User: How can a small protein grip a site that mixes greasy helical side chains with charged groups and open loops? The target is a putative Activator of Hsp90 ATPase 1 family protein from Micrococcales.

Target sequence: MTETQVEQTEDAATVAVSRMIAAPPVHVWEVLVSPPGSEAILGRGATLGSKGQSWHSDEGSVGCVRSFHPVEQIRVSWHETPDAPRSVVEIDVVPDGTSTRVDLRHDRVSGDVSSDEARWNAALDRFADVVAR

Starting minibinder, 78 residues: QPLYFFDPAAFRRARRRNPRLFRAIERLLEELARAGVSDEALSQLLLALMQRARSRGERDAIYYAYIYYLYRRARRAQ

Folding the sequences together gives this model.
């Protein structure tokens, strides 16, 4: 064996969910960066309108916008509670015909992710409801 | 209608870096709205323009001109 070692995944935990939304990408983005849309995903007080914005939600989560690429992607550093380890939430807005696919990826360093799929699916469902209003 | 977040520093930076493009997009949006072009068509045009931008500065000018247009429109409706 003289070749490359197999890359090993540490204790990282990743959840990815998607939601099709019957609205154009610019409209989906407009809702995403508005208070109703941001809060539907990340809790009351969430502010996704520009790079560097940070918040403490009423539910206790803490976030900060790390990347802001209009009508494409927002990446957030995220703490589920003030004491929780930092994680990353990445939200992509992907055109799909006349509709939009919203992709959400949550990358934790470690921990129990058993409820994360349900949490983020519920978040995207709330977001889709805001878009449909 | 939701209140749009308006970052004054990012807006001023985008306008300052590409003032001619910024103003051209403003005029285009106003003209199309006056002609009755739907919001859906305006958003499709915006996306196409942003995808064809040759720099982040151009992309920002297009985006923030559009955000400013929406901001002004929302204020007039209220």

Expert: It has to cover nonpolar surface while giving any buried polar groups a partner. All structures and binding effects described here are computed, with none measured.

User: What does P2F do? The binder's loop residue P2 only grazes the target's S34.

Expert: Predicted binding is unchanged. The phenylalanine finds no lasting contact, so its ring seems to add nothing.

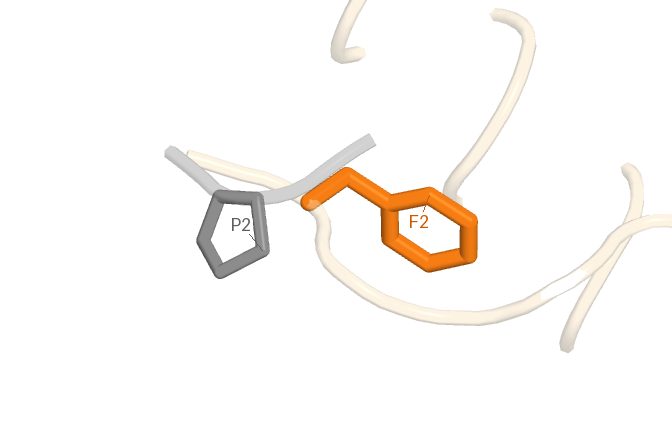
P2F with no target residue near enough to draw; close-ups show old side chains in gray, new ones in orange and target residues in blue. Dashes in these pictures mark polar contacts in a single prediction; the text counts only contacts that most of the models share.

User: And Y64M? This helix 4 tyrosine just brushes the target's F68.

Expert: It scores below the running best, and the binder cannot be placed reliably. So faint a contact hardly explains that; the ring may support the binder's own fold.

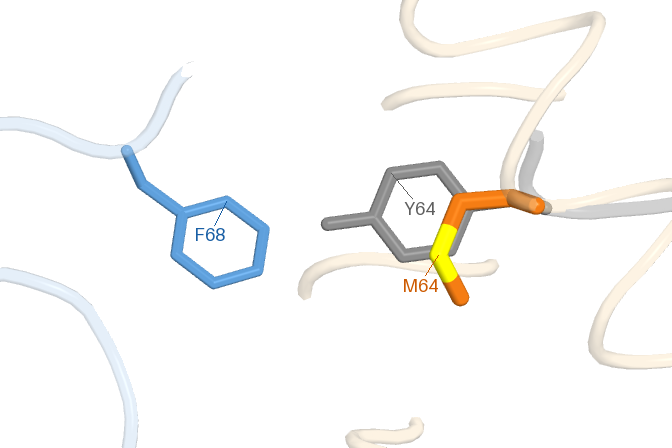
Y64M beside the target's F68.

User: F5W enlarges a loop ring that rests against the target's G49 and Q53. What follows?

Expert: The predicted effect is neutral. Tryptophan makes no persistent contact, and the binder's D7 loses the target's S50, suggesting that these loop contacts matter little in this pose.

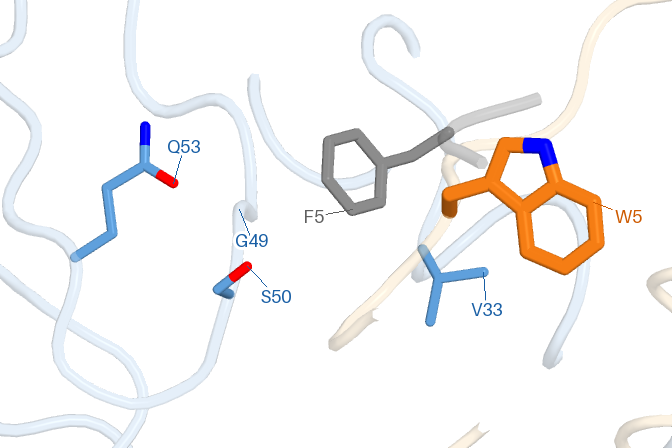
F5W with target residues V33, G49, S50 and Q53.

User: What about Y64N, replacing that light touch on the target's F68 with a small amide?

Expert: It underperforms badly in silico, with no dependable binding pose. Methionine costs less, which hints that hydrophobic bulk matters here.

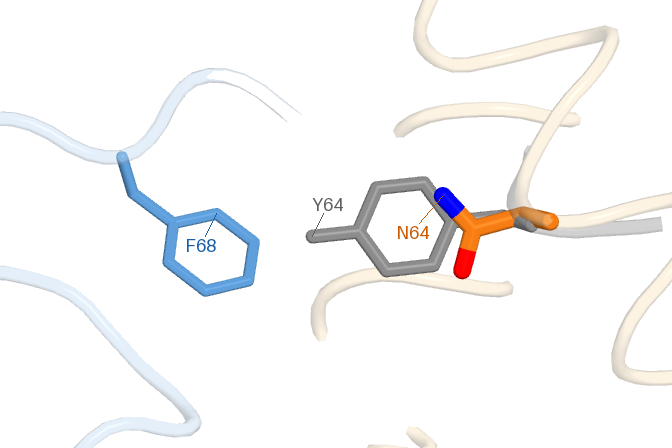
Y64N beside the target's F68.

User: The binder's Y63, in helix 4, hydrogen-bonds to the target's W29 and lies against both W29 and P70. How does Y63H fare?

Expert: Predicted binding is sharply reduced, and the placement becomes uncertain. Histidine can hydrogen-bond, but probably lacks the reach.

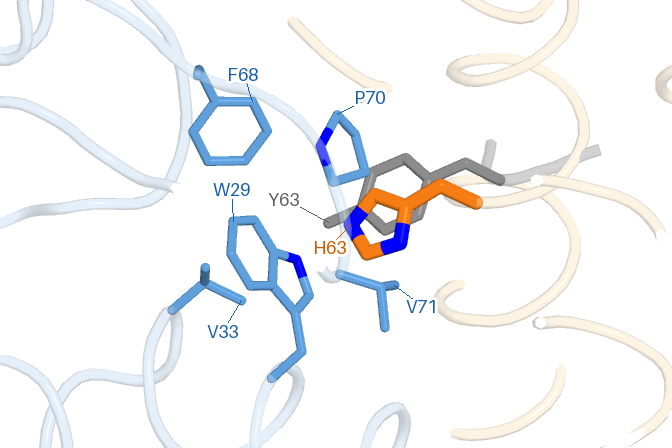
Y63H among target residues W29, V33, F68, P70 and V71.

User: And Y63L, putting an aliphatic group by the target's W29 and P70?

Expert: This variant scores far below the running best and has no trustworthy pose. Hydrophobicity alone appears insufficient.

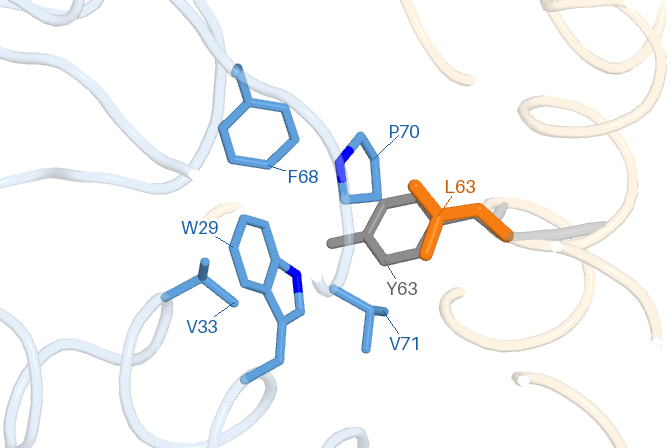
Y63L overlaid on the earlier pose, with target residues W29, V33, F68, P70 and V71.

User: Y63F keeps the ring that meets the target's W29 and P70, removing only the hydroxyl. What happens?

Expert: It is predicted to destabilize the complex greatly, leaving the pose unresolved. That points to the hydroxyl, and presumably its bond to the target's W29, as crucial.

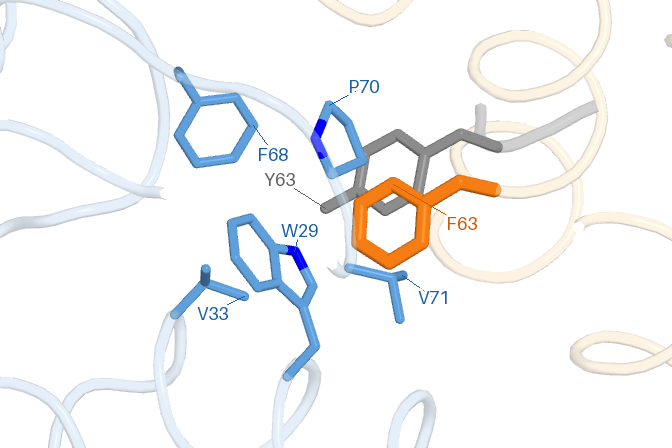
Y63F among target residues W29, V33, F68, P70 and V71.

User: What if Y63D offers the target's W29 a carboxylate instead?

Expert: The predicted effect is strongly negative, again without a reliable pose. Aspartate is short, and its charge is probably costly to bury.

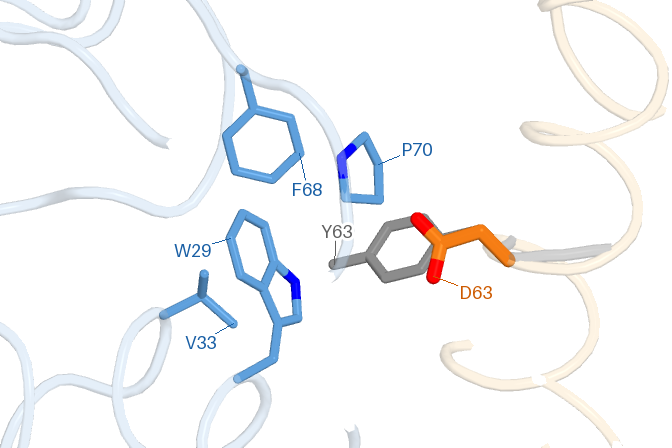
Y63D overlaid on the earlier pose, with target residues W29, V33, F68 and P70.

User: The binder's Y66, also in helix 4, leans on the target's V26 and hydrogen-bonds to its E30. What about Y66K?

Expert: It underperforms in silico, and its position on the target is unclear. Lysine could pair with glutamate, but a flexible chain may be a poor substitute for the ring.

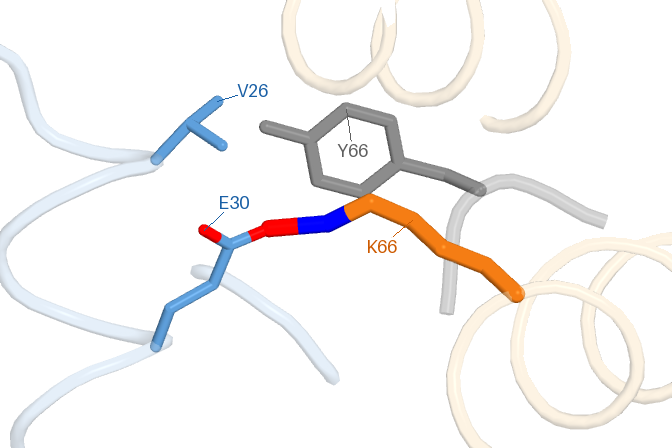
Y66K with the target's V26 and E30.

User: I25V trims a helix 2 residue that has no stable target contact. What is the result?

Expert: It scores about level with the running best. Valine also stays off the interface, and losing one carbon seems tolerated.

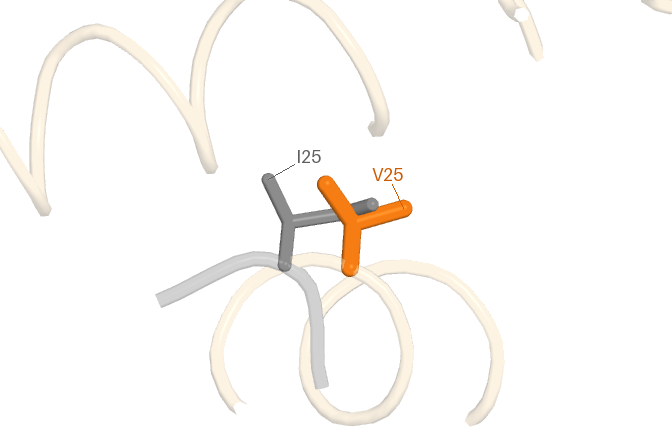
I25V, with no target residue near enough to draw.

User: And D7A? This loop aspartate touches and hydrogen-bonds to the target's S50.

Expert: Predicted binding is essentially unchanged. Alanine gives up S50 and the binder's F5 leaves the target's Q53, while the binder's Y4 reaches the target's S34. The hydrogen bond looks dispensable, perhaps because water can replace it.

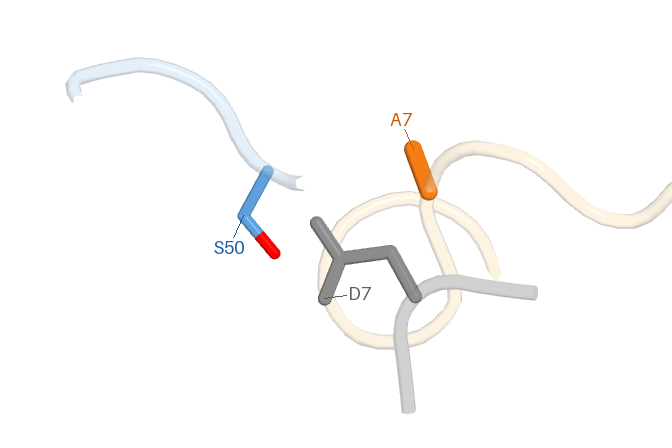
D7A beside the target's S50.

User: F5Y adds a hydroxyl to the ring lying against the target's G49 and Q53. How does it compare?

Expert: It scores far above the running best and takes its place. Y5 makes a backbone-to-backbone hydrogen bond with the target's V33 and contacts its L48, S50, K51, V65 and F68. The binder's Y4 gains the target's V33 and S34, and the binder's F6 bonds to the target's G49 through their backbones, though D7 lets go of the target's S50. The hydroxyl seems to favor a reseating of the whole loop that tryptophan does not.

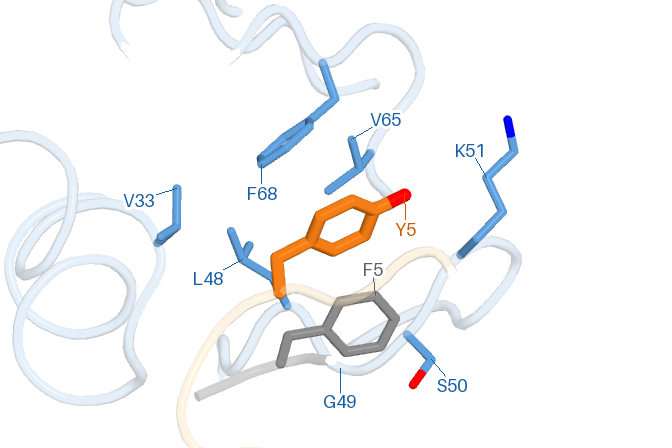
F5Y, with the old binder overlaid on the new pose, among target residues V33, L48, G49, S50, K51, V65 and F68.

User: With F5Y carried forward, the binder's D7 sits against the target's K51. What does D7Q do?

Expert: Predicted binding is greatly reduced. Glutamine hydrogen-bonds to the target's G49 backbone and touches its F68, and the binder's Y5 settles against the target's V33. However, the binder's Y4 loses the target's E30, V33 and S34. Since alanine is tolerated in the starting design, the longer chain displacing the loop may matter more than the lost charge.

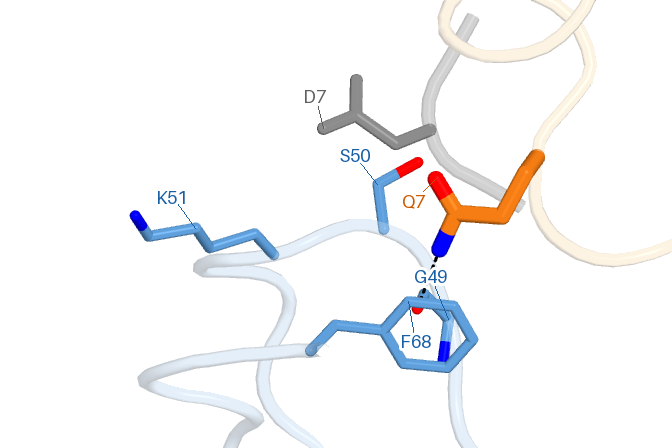
D7Q with target residues G49, S50, K51 and F68.

User: And F6N? The binder's F6 forms backbone hydrogen bonds with the target's G49 and K51.

Expert: The predicted effect is negative. Asparagine keeps the K51 bond and touches the target's F68, but the G49 bond goes. The binder's Y5 also loses its backbone bond to the target's V33, and Y4 leaves the target's E30. Phenylalanine may help hold the loop's shape.

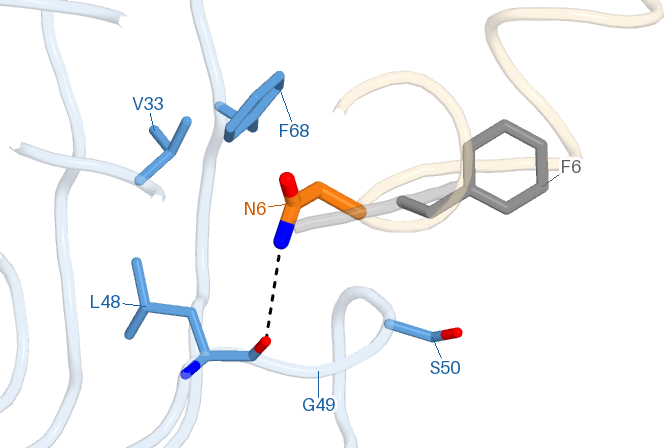
F6N with target residues V33, L48, G49, S50 and F68.

User: What about Y66M, where the tyrosine covers the target's V26 and E30 and hydrogen-bonds to the latter?

Expert: The variant scores below the running best. Methionine holds no steady contact, and the binder's L46 slips off the target's V26. Together with lysine, this suggests the spot suits a ring with a polar tip.

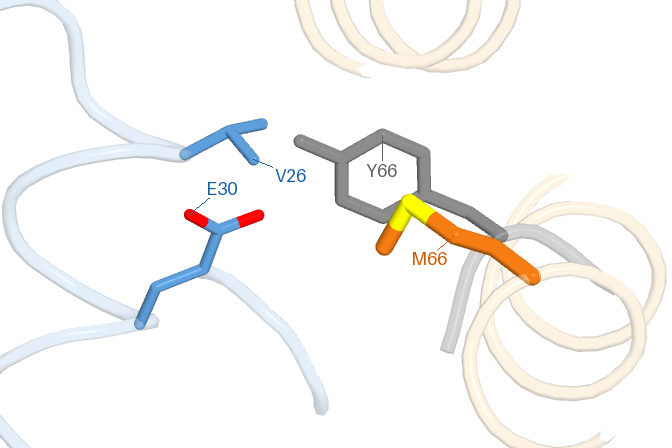
Y66M with the target's V26 and E30.

User: Y4P replaces a loop tyrosine that touches the target's E30, V33 and S34. What happens?

Expert: It outperforms the running best in silico and is carried forward. Proline keeps only E30, but the binder's P2 reaches the target's P36, and Y5 shifts onto the target's V33 and S34, away from S50, K51 and V65. Proline restricts the backbone, which may preorganize the loop.

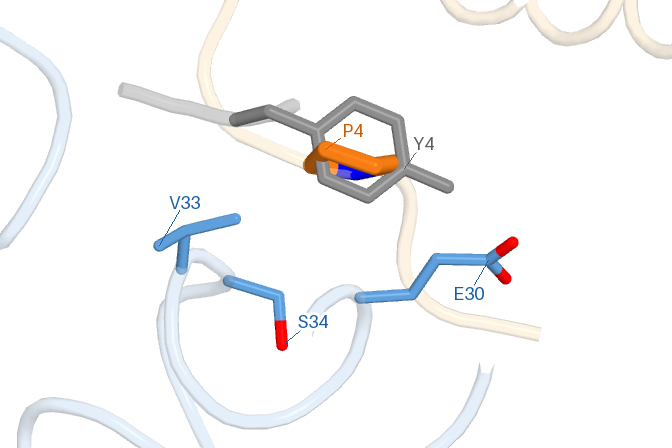
Y4P with target residues E30, V33 and S34.

User: And Y71G? This helix 4 tyrosine has no lasting contact with the target.

Expert: It is predicted to destabilize the complex severely. Glycine makes no contact either, yet the binder's Y5 loses the target's S34, P35 and a hydrogen bond to the A46 backbone, moving toward S50 and F68. Glycine may weaken the helix or remove internal support for the loop.

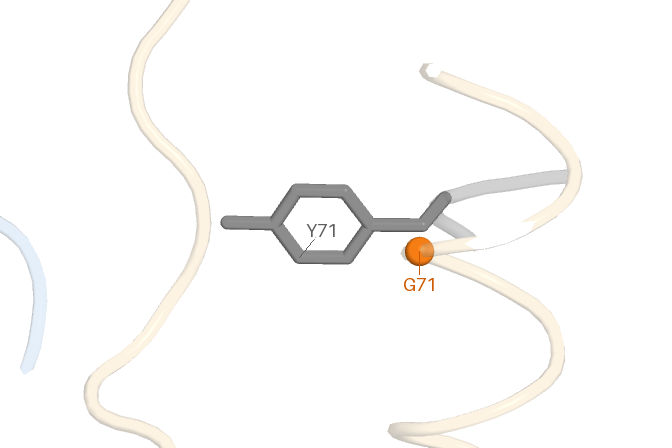
Y71G, with no target residue near enough to draw.

User: Which design is best overall, and what does this target want?

Expert: Y4P+F5Y, which scores far above the start and has a confidently predicted interface.

Final sequence: QPLPYFDPAAFRRARRRNPRLFRAIERLLEELARAGVSDEALSQLLLALMQRARSRGERDAIYYAYIYYLYRRARRAQ

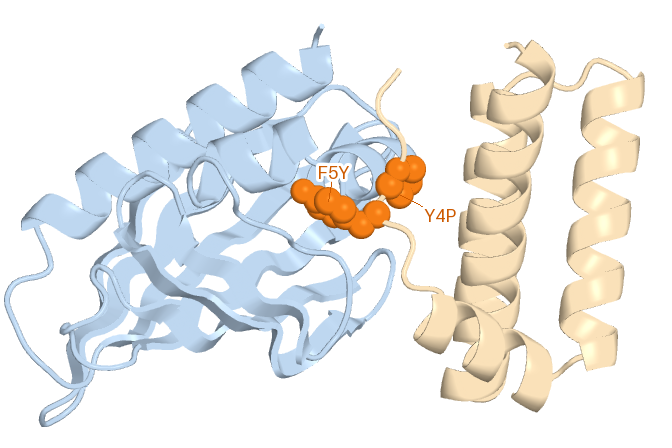
The final complex, with the target pale blue, the binder pale orange and the side chains changed from the start as orange spheres.

The predictions favor three binder tyrosines. Y63 meets the target's W29, P70 and V71 and appears to need both its length and its hydroxyl. Y66 spans the target's V26 and E30. Y5, preceded by proline, fits between the target's V33 to P35 and A46 to G49, hydrogen-bonding to backbone on both sides.

Around them, the binder's S43, L46, L47 and M50 cover the target's P25, V26, P70 and V71, and its R59 forms a salt bridge with the target's E72, although no variant tests these positions.

The predictions also favor keeping the binder's F6, Y64 and Y71, despite their few direct contacts, and a short side chain at position 7. They argue against glutamine at 7, glycine in place of Y71, and any of the tested replacements for Y63 or Y66.